# An antibody Fv against a Paracoccus HPt domain-containing protein

The binder covered a largely helical face of an HPt domain-containing protein from Paracoccus, a surface mixing leucines and other hydrophobic residues with glutamates, histidines and arginines. All structures and binding effects described here were computed, and none was measured.

Target sequence: MEKVAILEVDEEINVDGRRIGEIVAELGETAAQSLLVSALEHLAEAFRQTMRAAEAGDFAQAVSHLDRLSRLAWQVGLVSLAGVAIDVGRCAETGDMAGFAATLARLSRVVNRSLTEIWDHDLDAEE

Starting Fv: VH: QVQLQESGPGLVAPSQSLSITCTVSGFSLEDYFMNWVRQPPGKGLEWLGMINSFDKSRYNSALKSRLSISKDNSKSQVFLKMNSLHTDDTARYYCARYDGDGLGYWGQGTTVTVSS VL: DIVLTQSPASLSASVGETVTITCRASGNIFGMLAWYQQKQGKSPQLLVYYADELEDGVPSRFSGSGSGTQYSLKINSLQPDDFGSYYCQHSLAYPYTFGGGTKLEIK

Predicted complex (target, then binder):
Amino acid sequence: MEKVAILEVDEEINVDGRRIGEIVAELGETAAQSLLVSALEHLAEAFRQTMRAAEAGDFAQAVSHLDRLSRLAWQVGLVSLAGVAIDVGRCAETGDMAGFAATLARLSRVVNRSLTEIWDHDLDAEE
Amino acid sequence: QVQLQESGPGLVAPSQSLSITCTVSGFSLEDYFMNWVRQPPGKGLEWLGMINSFDKSRYNSALKSRLSISKDNSKSQVFLKMNSLHTDDTARYYCARYDGDGLGYWGQGTTVTVSS
Amino acid sequence: DIVLTQSPASLSASVGETVTITCRASGNIFGMLAWYQQKQGKSPQLLVYYADELEDGVPSRFSGSGSGTQYSLKINSLQPDDFGSYYCQHSLAYPYTFGGGTKLEIK
């Protein structure tokens, strides 16, 4: 229990290093940073919409937002986030409510870590 | 039902400031990115900036020093302010909602003419 | 900033023809491209997002394609209602620039 909780806390936003390296090589560090900031902001929006739909019991809407979330994450190399979003969507589609709750909680942690990092970095960049 | 409507001053003198209000209904500003786009007469679309669901604003880099975007969630309003107006700022100004995939909902726009 | 270059700037075509409008990005935008239609005197309307996904309610004779730096909008069986201007826009990184537009005139 405690070891699992520690591992889940250590489960960070993992960006595909090859993908980010390709983006930096093609766009430069400043543009790549702007891409990541933009992607995380859009992912946060999609996540909030997922949560509202889930709270309302509108699982069709939740799946739609999760599909958007996973697509955005794949586009910029956020492989762990994309995978979790797919898993949440699958649980909703198959009626696995225990799996849905568990994977949604994991998604929330990964997104919250991403948002915290982006906002701290964004404040520094704006100065 | 999603609706967006821009309201602005119409005519403004050069060197003055422009303020435009976008009033929305049918959704919460807490959940969507709101964008500002302008279109000079006979010309193309120009992205001005946006404000996200966490009150962070992003701007067109060429205009950043003159632009301010803010919102009031409780009034369902988004604000665009532009300082130090030039006649080249004459345009139709639109607000638009980002639907996660693109700008899916647009207001009808409001025309602002910068002239003495 | 990423610059989007649309081609052609203007195009005349007959009803029933198939036309293709292109959008070239100054750097890889990873398919994060949208297409908009603007009819004379009206607000823009979203047609395509993520390069090839049709917005709900858009006729299937519209299709988007492309990757990397090269993108296209194709209109099969051109109809009179398709007259207007078309713009591409990317959402990769701020600023979210638009292309210069393509004016489609029907003969």

Numbering is sequential along each chain, rather than following an antibody scheme. Binder residues are marked VH or VL, and unmarked residues belong to the target. Each round was built on, and compared with, the parent sequence, meaning the best design up to that point.

## Round 1: VH phenylalanine 54 to valine

VH Phe54, in CDR-H2, lay against Ala44, Arg48 and Trp119. Valine was predicted to be tolerated, and the parent sequence stayed. The smaller side chain made no lasting target contact, suggesting that the ring contributed little in this background.

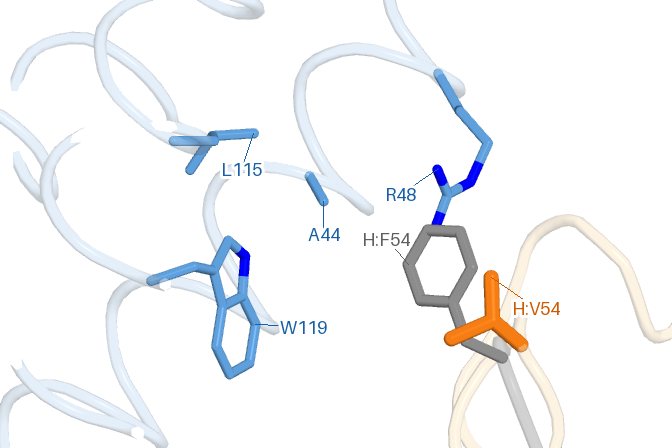
VH phenylalanine 54 to valine near Ala44, Arg48 and Trp119, with the old side chain gray, the new one orange and target residues blue. These views use one predicted model apiece and draw its polar contacts as dashes; a bond that most other predictions lack is treated as absent in the text.

## Round 2: VH glycine 100 to aspartate

VH Gly100, in CDR-H3, only grazed Glu45 and Arg68. With aspartate, predicted affinity rose, and this variant became the parent sequence. The new residue merely brushed His65 and Arg68, so direct contacts hardly explain the gain. Negative charge near the arginine, or a less flexible loop, may have helped.

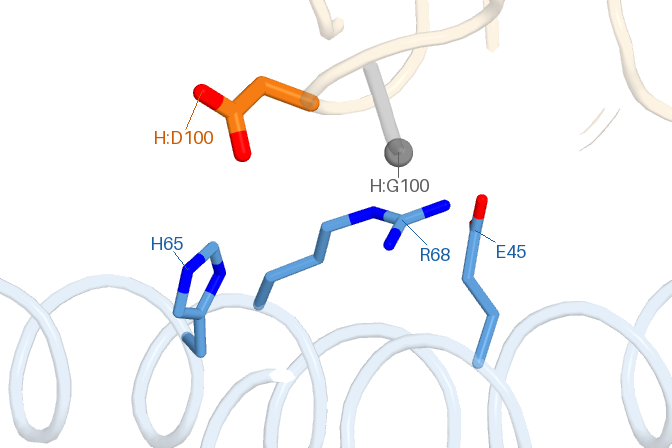
VH glycine 100 to aspartate, with Glu45, His65 and Arg68.

## Round 3: VH aspartate 31 to glutamate

In CDR-H1, VH Asp31 formed a salt bridge with Arg52. The replacement was neutral in silico and was not kept. Glutamate preserved the bridge, so either length of acid apparently served.

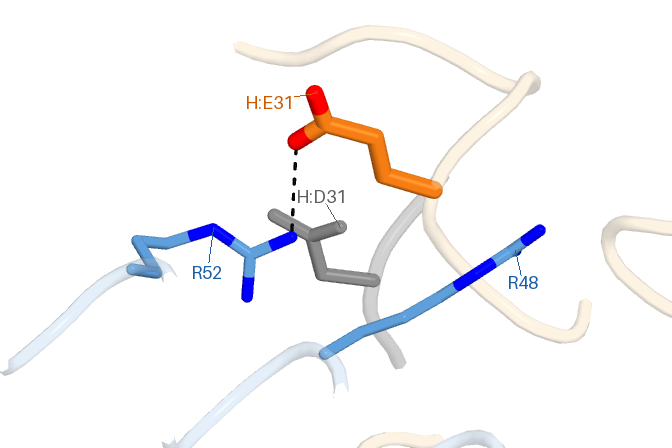
VH aspartate 31 to glutamate, with Arg48 and Arg52.

## Round 4: VH tyrosine 98 to histidine

VH Tyr98 rested on His42 from CDR-H3. Predicted affinity held steady, leaving the parent sequence in place. Histidine also packed against His42, and a smaller flat ring was probably enough.

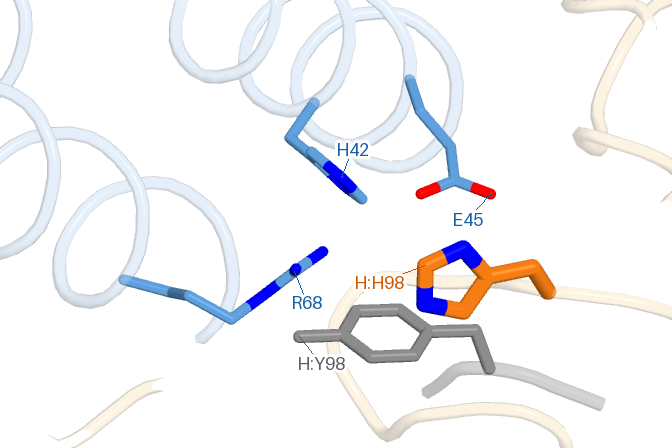
VH tyrosine 98 to histidine, with His42, Glu45 and Arg68.

## Round 5: VL asparagine 28 to tyrosine

VL Asn28, in CDR-L1, leaned against Glu26. The variant performed much like the parent sequence in silico and was set aside. Tyrosine touched the same glutamate, and its extra bulk seemed to add little.

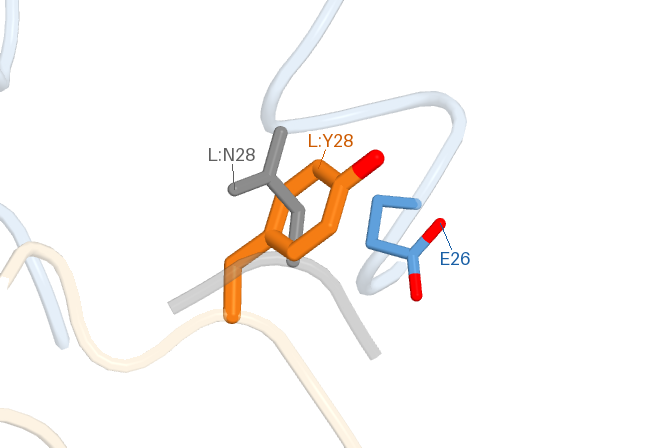
VL asparagine 28 to tyrosine, beside Glu26.

## Round 6: VH arginine 58 to lysine and VL alanine 93 to serine

VH Arg58, in CDR-H2, made salt bridges with Glu41 and Glu126, while VL Ala93, in CDR-L3, sat against Ser34 and Leu35. The pair was predicted to be severely damaging and was discarded. No reliable binding arrangement emerged. Lysine keeps the charge but lacks arginine's broad hydrogen-bonding group, and serine puts a hydroxyl beside a leucine, so either could have contributed.

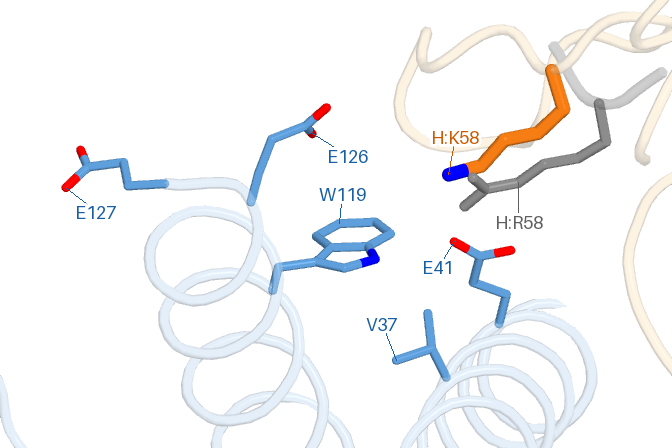
VH arginine 58 to lysine, with Val37, Glu41, Trp119 and Glu126.

## Round 7: VH serine 53 to tyrosine and VH aspartate 100 to isoleucine

VH Ser53, in CDR-H2, had a backbone hydrogen bond with Arg48, and VH Asp100 lightly touched His65 and Arg68. Predicted affinity fell steeply, so the parent sequence remained. The variant could not be placed on the target with confidence. Bulky, less polar side chains may have suited these charged surroundings poorly, but their effects could not be separated.

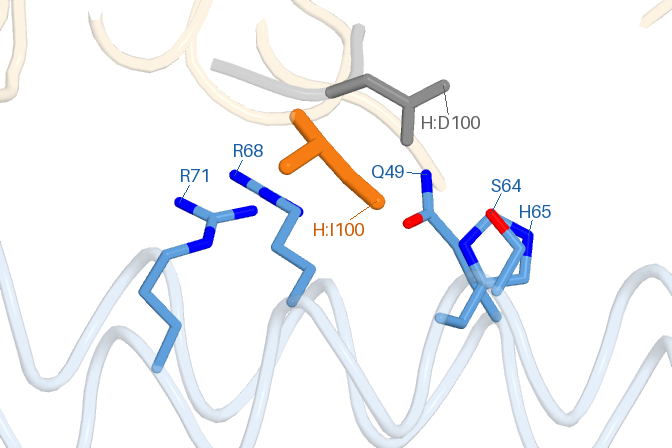
VH aspartate 100 to isoleucine, overlaid on the parent sequence's pose, with Gln49, His65, Arg68 and Arg71.

## Round 8: VH phenylalanine 33 to isoleucine

VH Phe33, in CDR-H1, spanned Glu41, His42 and Glu45. Isoleucine underperformed in silico and was dropped. It still reached His42 and Glu45 but lost Glu41, suggesting that a broad ring covered this stretch of helix better than a branched chain.

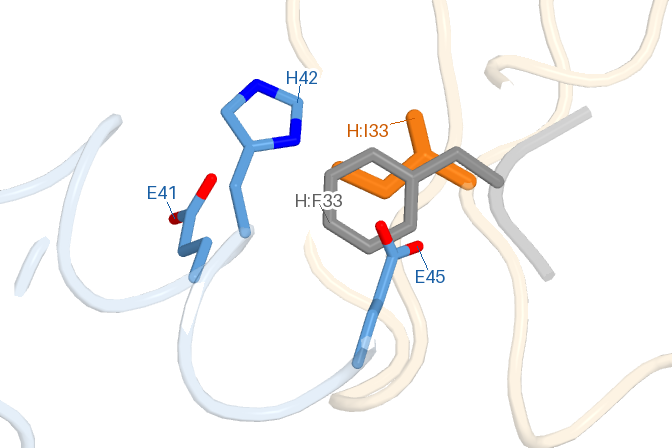
VH phenylalanine 33 to isoleucine, with Glu41, His42 and Glu45.

## Round 9: VH phenylalanine 54 to isoleucine and VH arginine 58 to lysine

VH Phe54 packed against Ala44 and Arg48, and VH Arg58 paired with Glu41 and Glu126. The predicted effect was strongly negative, and neither replacement was retained. The modelled complex was too uncertain to interpret. Lysine was the likelier cause, since it also featured in round 6 and valine had been tolerated at VH position 54, but it was never tested alone.

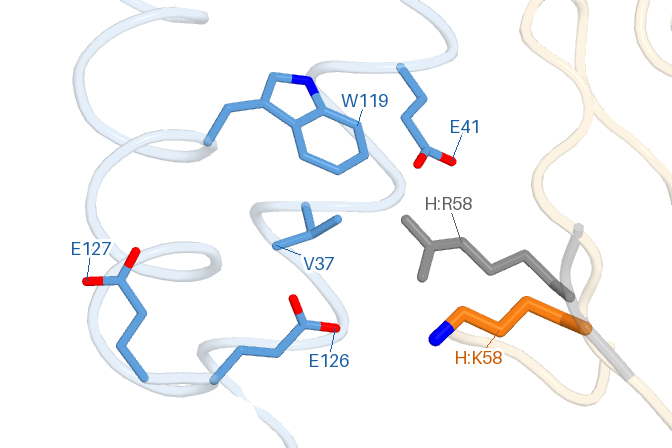
VH arginine 58 to lysine, with Glu41, Trp119, Glu126 and Glu127.

## Round 10: VH arginine 58 to histidine and VL leucine 92 to isoleucine

VH Arg58 still bridged to Glu41 and Glu126, and VL Leu92, in CDR-L3, contacted Leu35. This combination outperformed the parent sequence in silico and took its place. Histidine gave up Glu126 but packed against Glu41 and hydrogen-bonded to it, while isoleucine stayed on Leu35. Shape and hydrogen bonding may have mattered more than charge at VH position 58, although neither replacement could be credited individually.

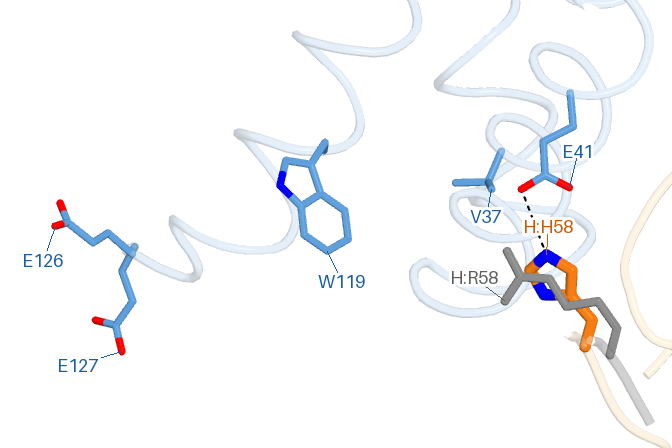
VH arginine 58 to histidine, with Val37, Glu41, Trp119 and Glu126.

## Round 11: VH glutamate 30 to glutamine and VL tyrosine 50 to glutamate

VH Glu30, in CDR-H1, hydrogen-bonded to Arg48 through the backbone, and VL Tyr50, in CDR-L2, lay against Arg71. Predicted affinity barely moved, and the pair was not adopted. Glutamine kept the backbone bond. VL Glu50 formed salt bridges with Arg68 and Arg71, but VH Asp100 lost its own bridge to Arg68, so one interaction may simply have been traded for another.

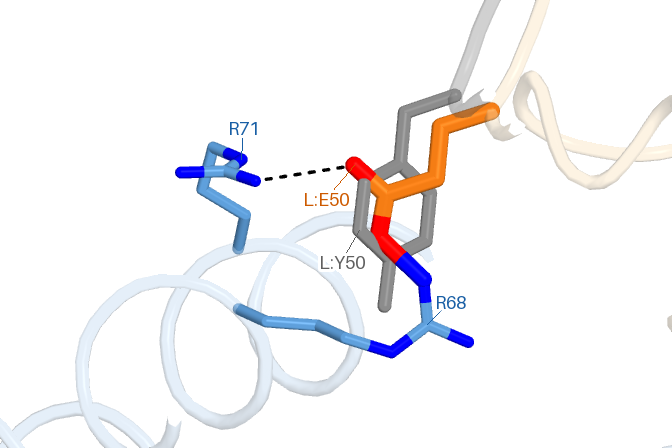
VL tyrosine 50 to glutamate, with Arg68 and Arg71.

## Round 12: VH glutamate 30 to aspartate, VH phenylalanine 33 to tryptophan and VL serine 91 to aspartate

VH Glu30 held its backbone bond to Arg48, VH Phe33 covered Glu41, His42 and Glu45, and VL Ser91, in CDR-L3, scarcely reached Ser38 and His42. The predicted effect was positive, and all three replacements entered the parent sequence. The new VH residues kept the same partners, while VL Asp91 packed against His42 and gained backbone hydrogen bonds with it and Ser38. A larger ring and closer polar contacts could both have helped.

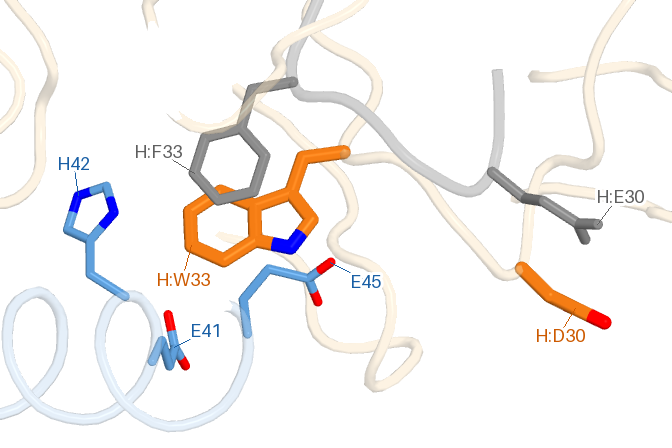
VH phenylalanine 33 to tryptophan and VH glutamate 30 to aspartate, with Glu41, His42 and Glu45.

## Round 13: VH tryptophan 33 to phenylalanine

VH Trp33 lay across Glu41, His42 and Glu45. Restoring phenylalanine made predicted affinity fall, so tryptophan stayed. The smaller ring touched the same residues, presumably over less area, and contacts elsewhere with His42, Val76 and Trp119 disappeared. This reversal isolated a predicted contribution from tryptophan.

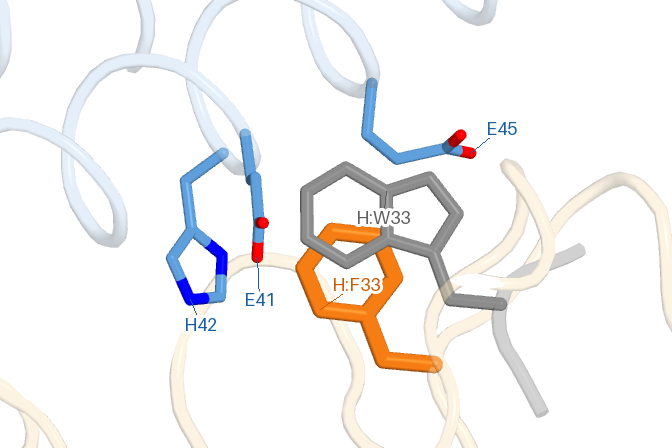
VH tryptophan 33 to phenylalanine, with Glu41, His42 and Glu45.

## Round 14: VH asparagine 52 to leucine, VH aspartate 100 to glycine and VL glutamate 53 to arginine

VH Asn52, in CDR-H2, hydrogen-bonded to Glu41. VH Asp100 skimmed Glu45, Gln49 and His65, and VL Glu53, in CDR-L2, was marginally in touch with Arg68. Together the replacements were predicted to be damaging, and the parent sequence stood. Leucine touched Glu41 without the hydrogen bond, glycine undid the replacement from round 2, and VL Arg53 brought positive charge near Arg71. Any of these could have been responsible.

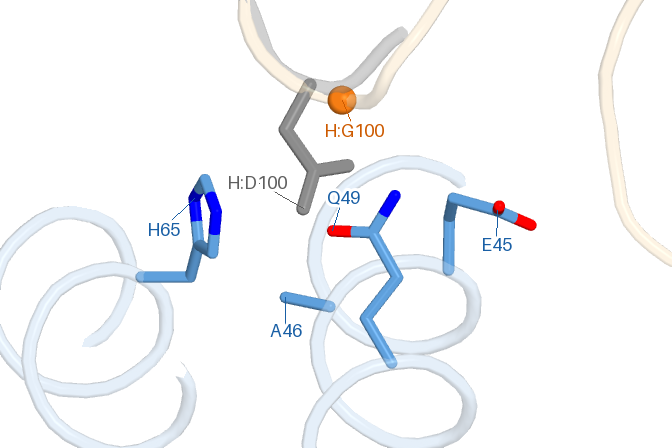
VH aspartate 100 to glycine, with Glu45, Gln49 and His65.

## Round 15: VH serine 53 to aspartate, VL phenylalanine 30 to leucine and VL glutamate 53 to arginine

VH Ser53 hydrogen-bonded to Glu45 and Arg48. VL Phe30, in CDR-L1, nestled among Ile23, Leu35, Gln75 and Val76, and VL Glu53 just reached Arg68. The variant underperformed in silico and went no further. VH Asp53 paired with Arg48 but sat near Glu45, and VL Arg53 paired with Asp67 but sat near Arg71. Leucine retained only Gln75. Like-charge repulsion and lost packing plausibly outweighed the new salt bridges.

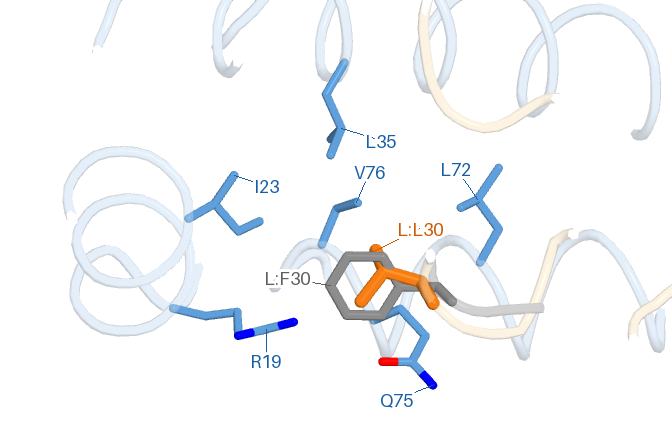
VL phenylalanine 30 to leucine, with Ile23, Leu35, Gln75 and Val76.

## Round 16: VL alanine 93 to valine

VL Ala93 fitted against Ser34 and Leu35. Valine was predicted to be highly damaging and was rejected. It touched the same residues, but its neighbours lost backbone hydrogen bonds, VL Asp91 with Ser38 and VL Tyr94 with Ser34. There was probably little room beyond a methyl group, so branching may have displaced the loop.

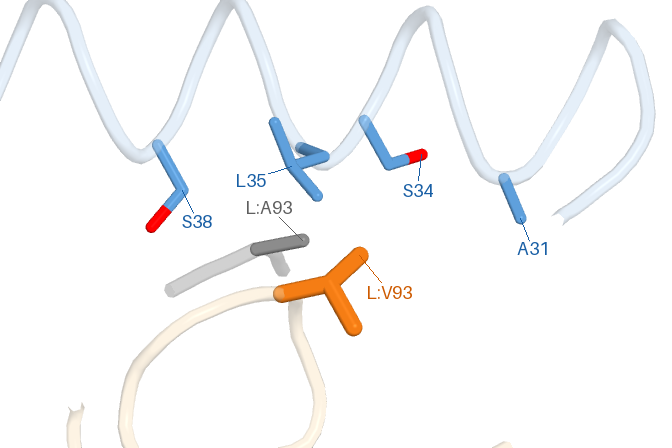
VL alanine 93 to valine, with Ala31, Ser34, Leu35 and Ser38.

## The resulting design

The best design overall came from round 12. It carried the replacements VH Asp30, VH Trp33, VH His58, VH Asp100, VL Asp91 and VL Ile92. It far outperformed the starting Fv in silico, although its modelled interface was only moderately certain.

Final Fv: VH: QVQLQESGPGLVAPSQSLSITCTVSGFSLDDYWMNWVRQPPGKGLEWLGMINSFDKSHYNSALKSRLSISKDNSKSQVFLKMNSLHTDDTARYYCARYDDDGLGYWGQGTTVTVSS VL: DIVLTQSPASLSASVGETVTITCRASGNIFGMLAWYQQKQGKSPQLLVYYADELEDGVPSRFSGSGSGTQYSLKINSLQPDDFGSYYCQHDIAYPYTFGGGTKLEIK

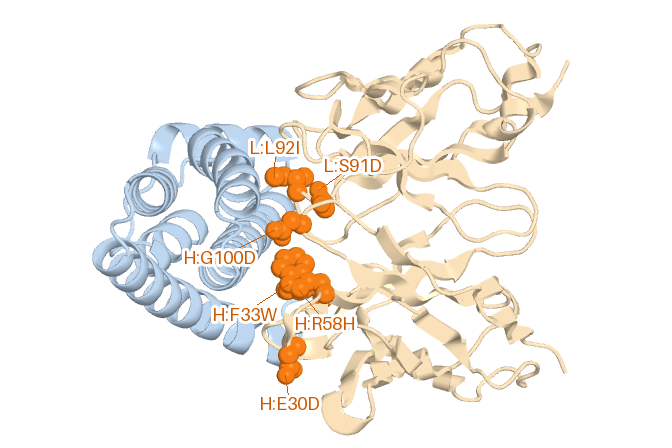
The final complex, with the target pale blue, the binder pale orange and side chains that differ from the start as orange spheres.

## What this target wants from a binder

The modelled interface centred on the helix running from Ser34 to Arg48. The predictions favored a large aromatic at VH position 33 over Glu41, His42 and Glu45, with tryptophan ahead of phenylalanine and phenylalanine ahead of isoleucine. They also favored little alanine at VL position 93, within a loop where VL Asp91, VL Tyr94 and VL Tyr96 hydrogen-bonded along Ser34, Ser38 and His42. Near His65 and Arg68, aspartate was preferred to glycine at VH position 100.

Less directly, the predictions supported hydrogen-bonding side chains at VH Asn52 and VH His58 for Glu41, a small neutral VH Ser53 between Glu45 and Arg48, and the ring of VL Phe30 on the hydrophobic patch. VH positions 31, 54 and 98 and VL position 28 tolerated the alternatives tried.

The predictions argued against extra bulk at VL position 93 and a smaller side chain at VH position 33. On evidence from combined replacements only, they also discouraged lysine at VH position 58 and new charges that approach a like charge on the target.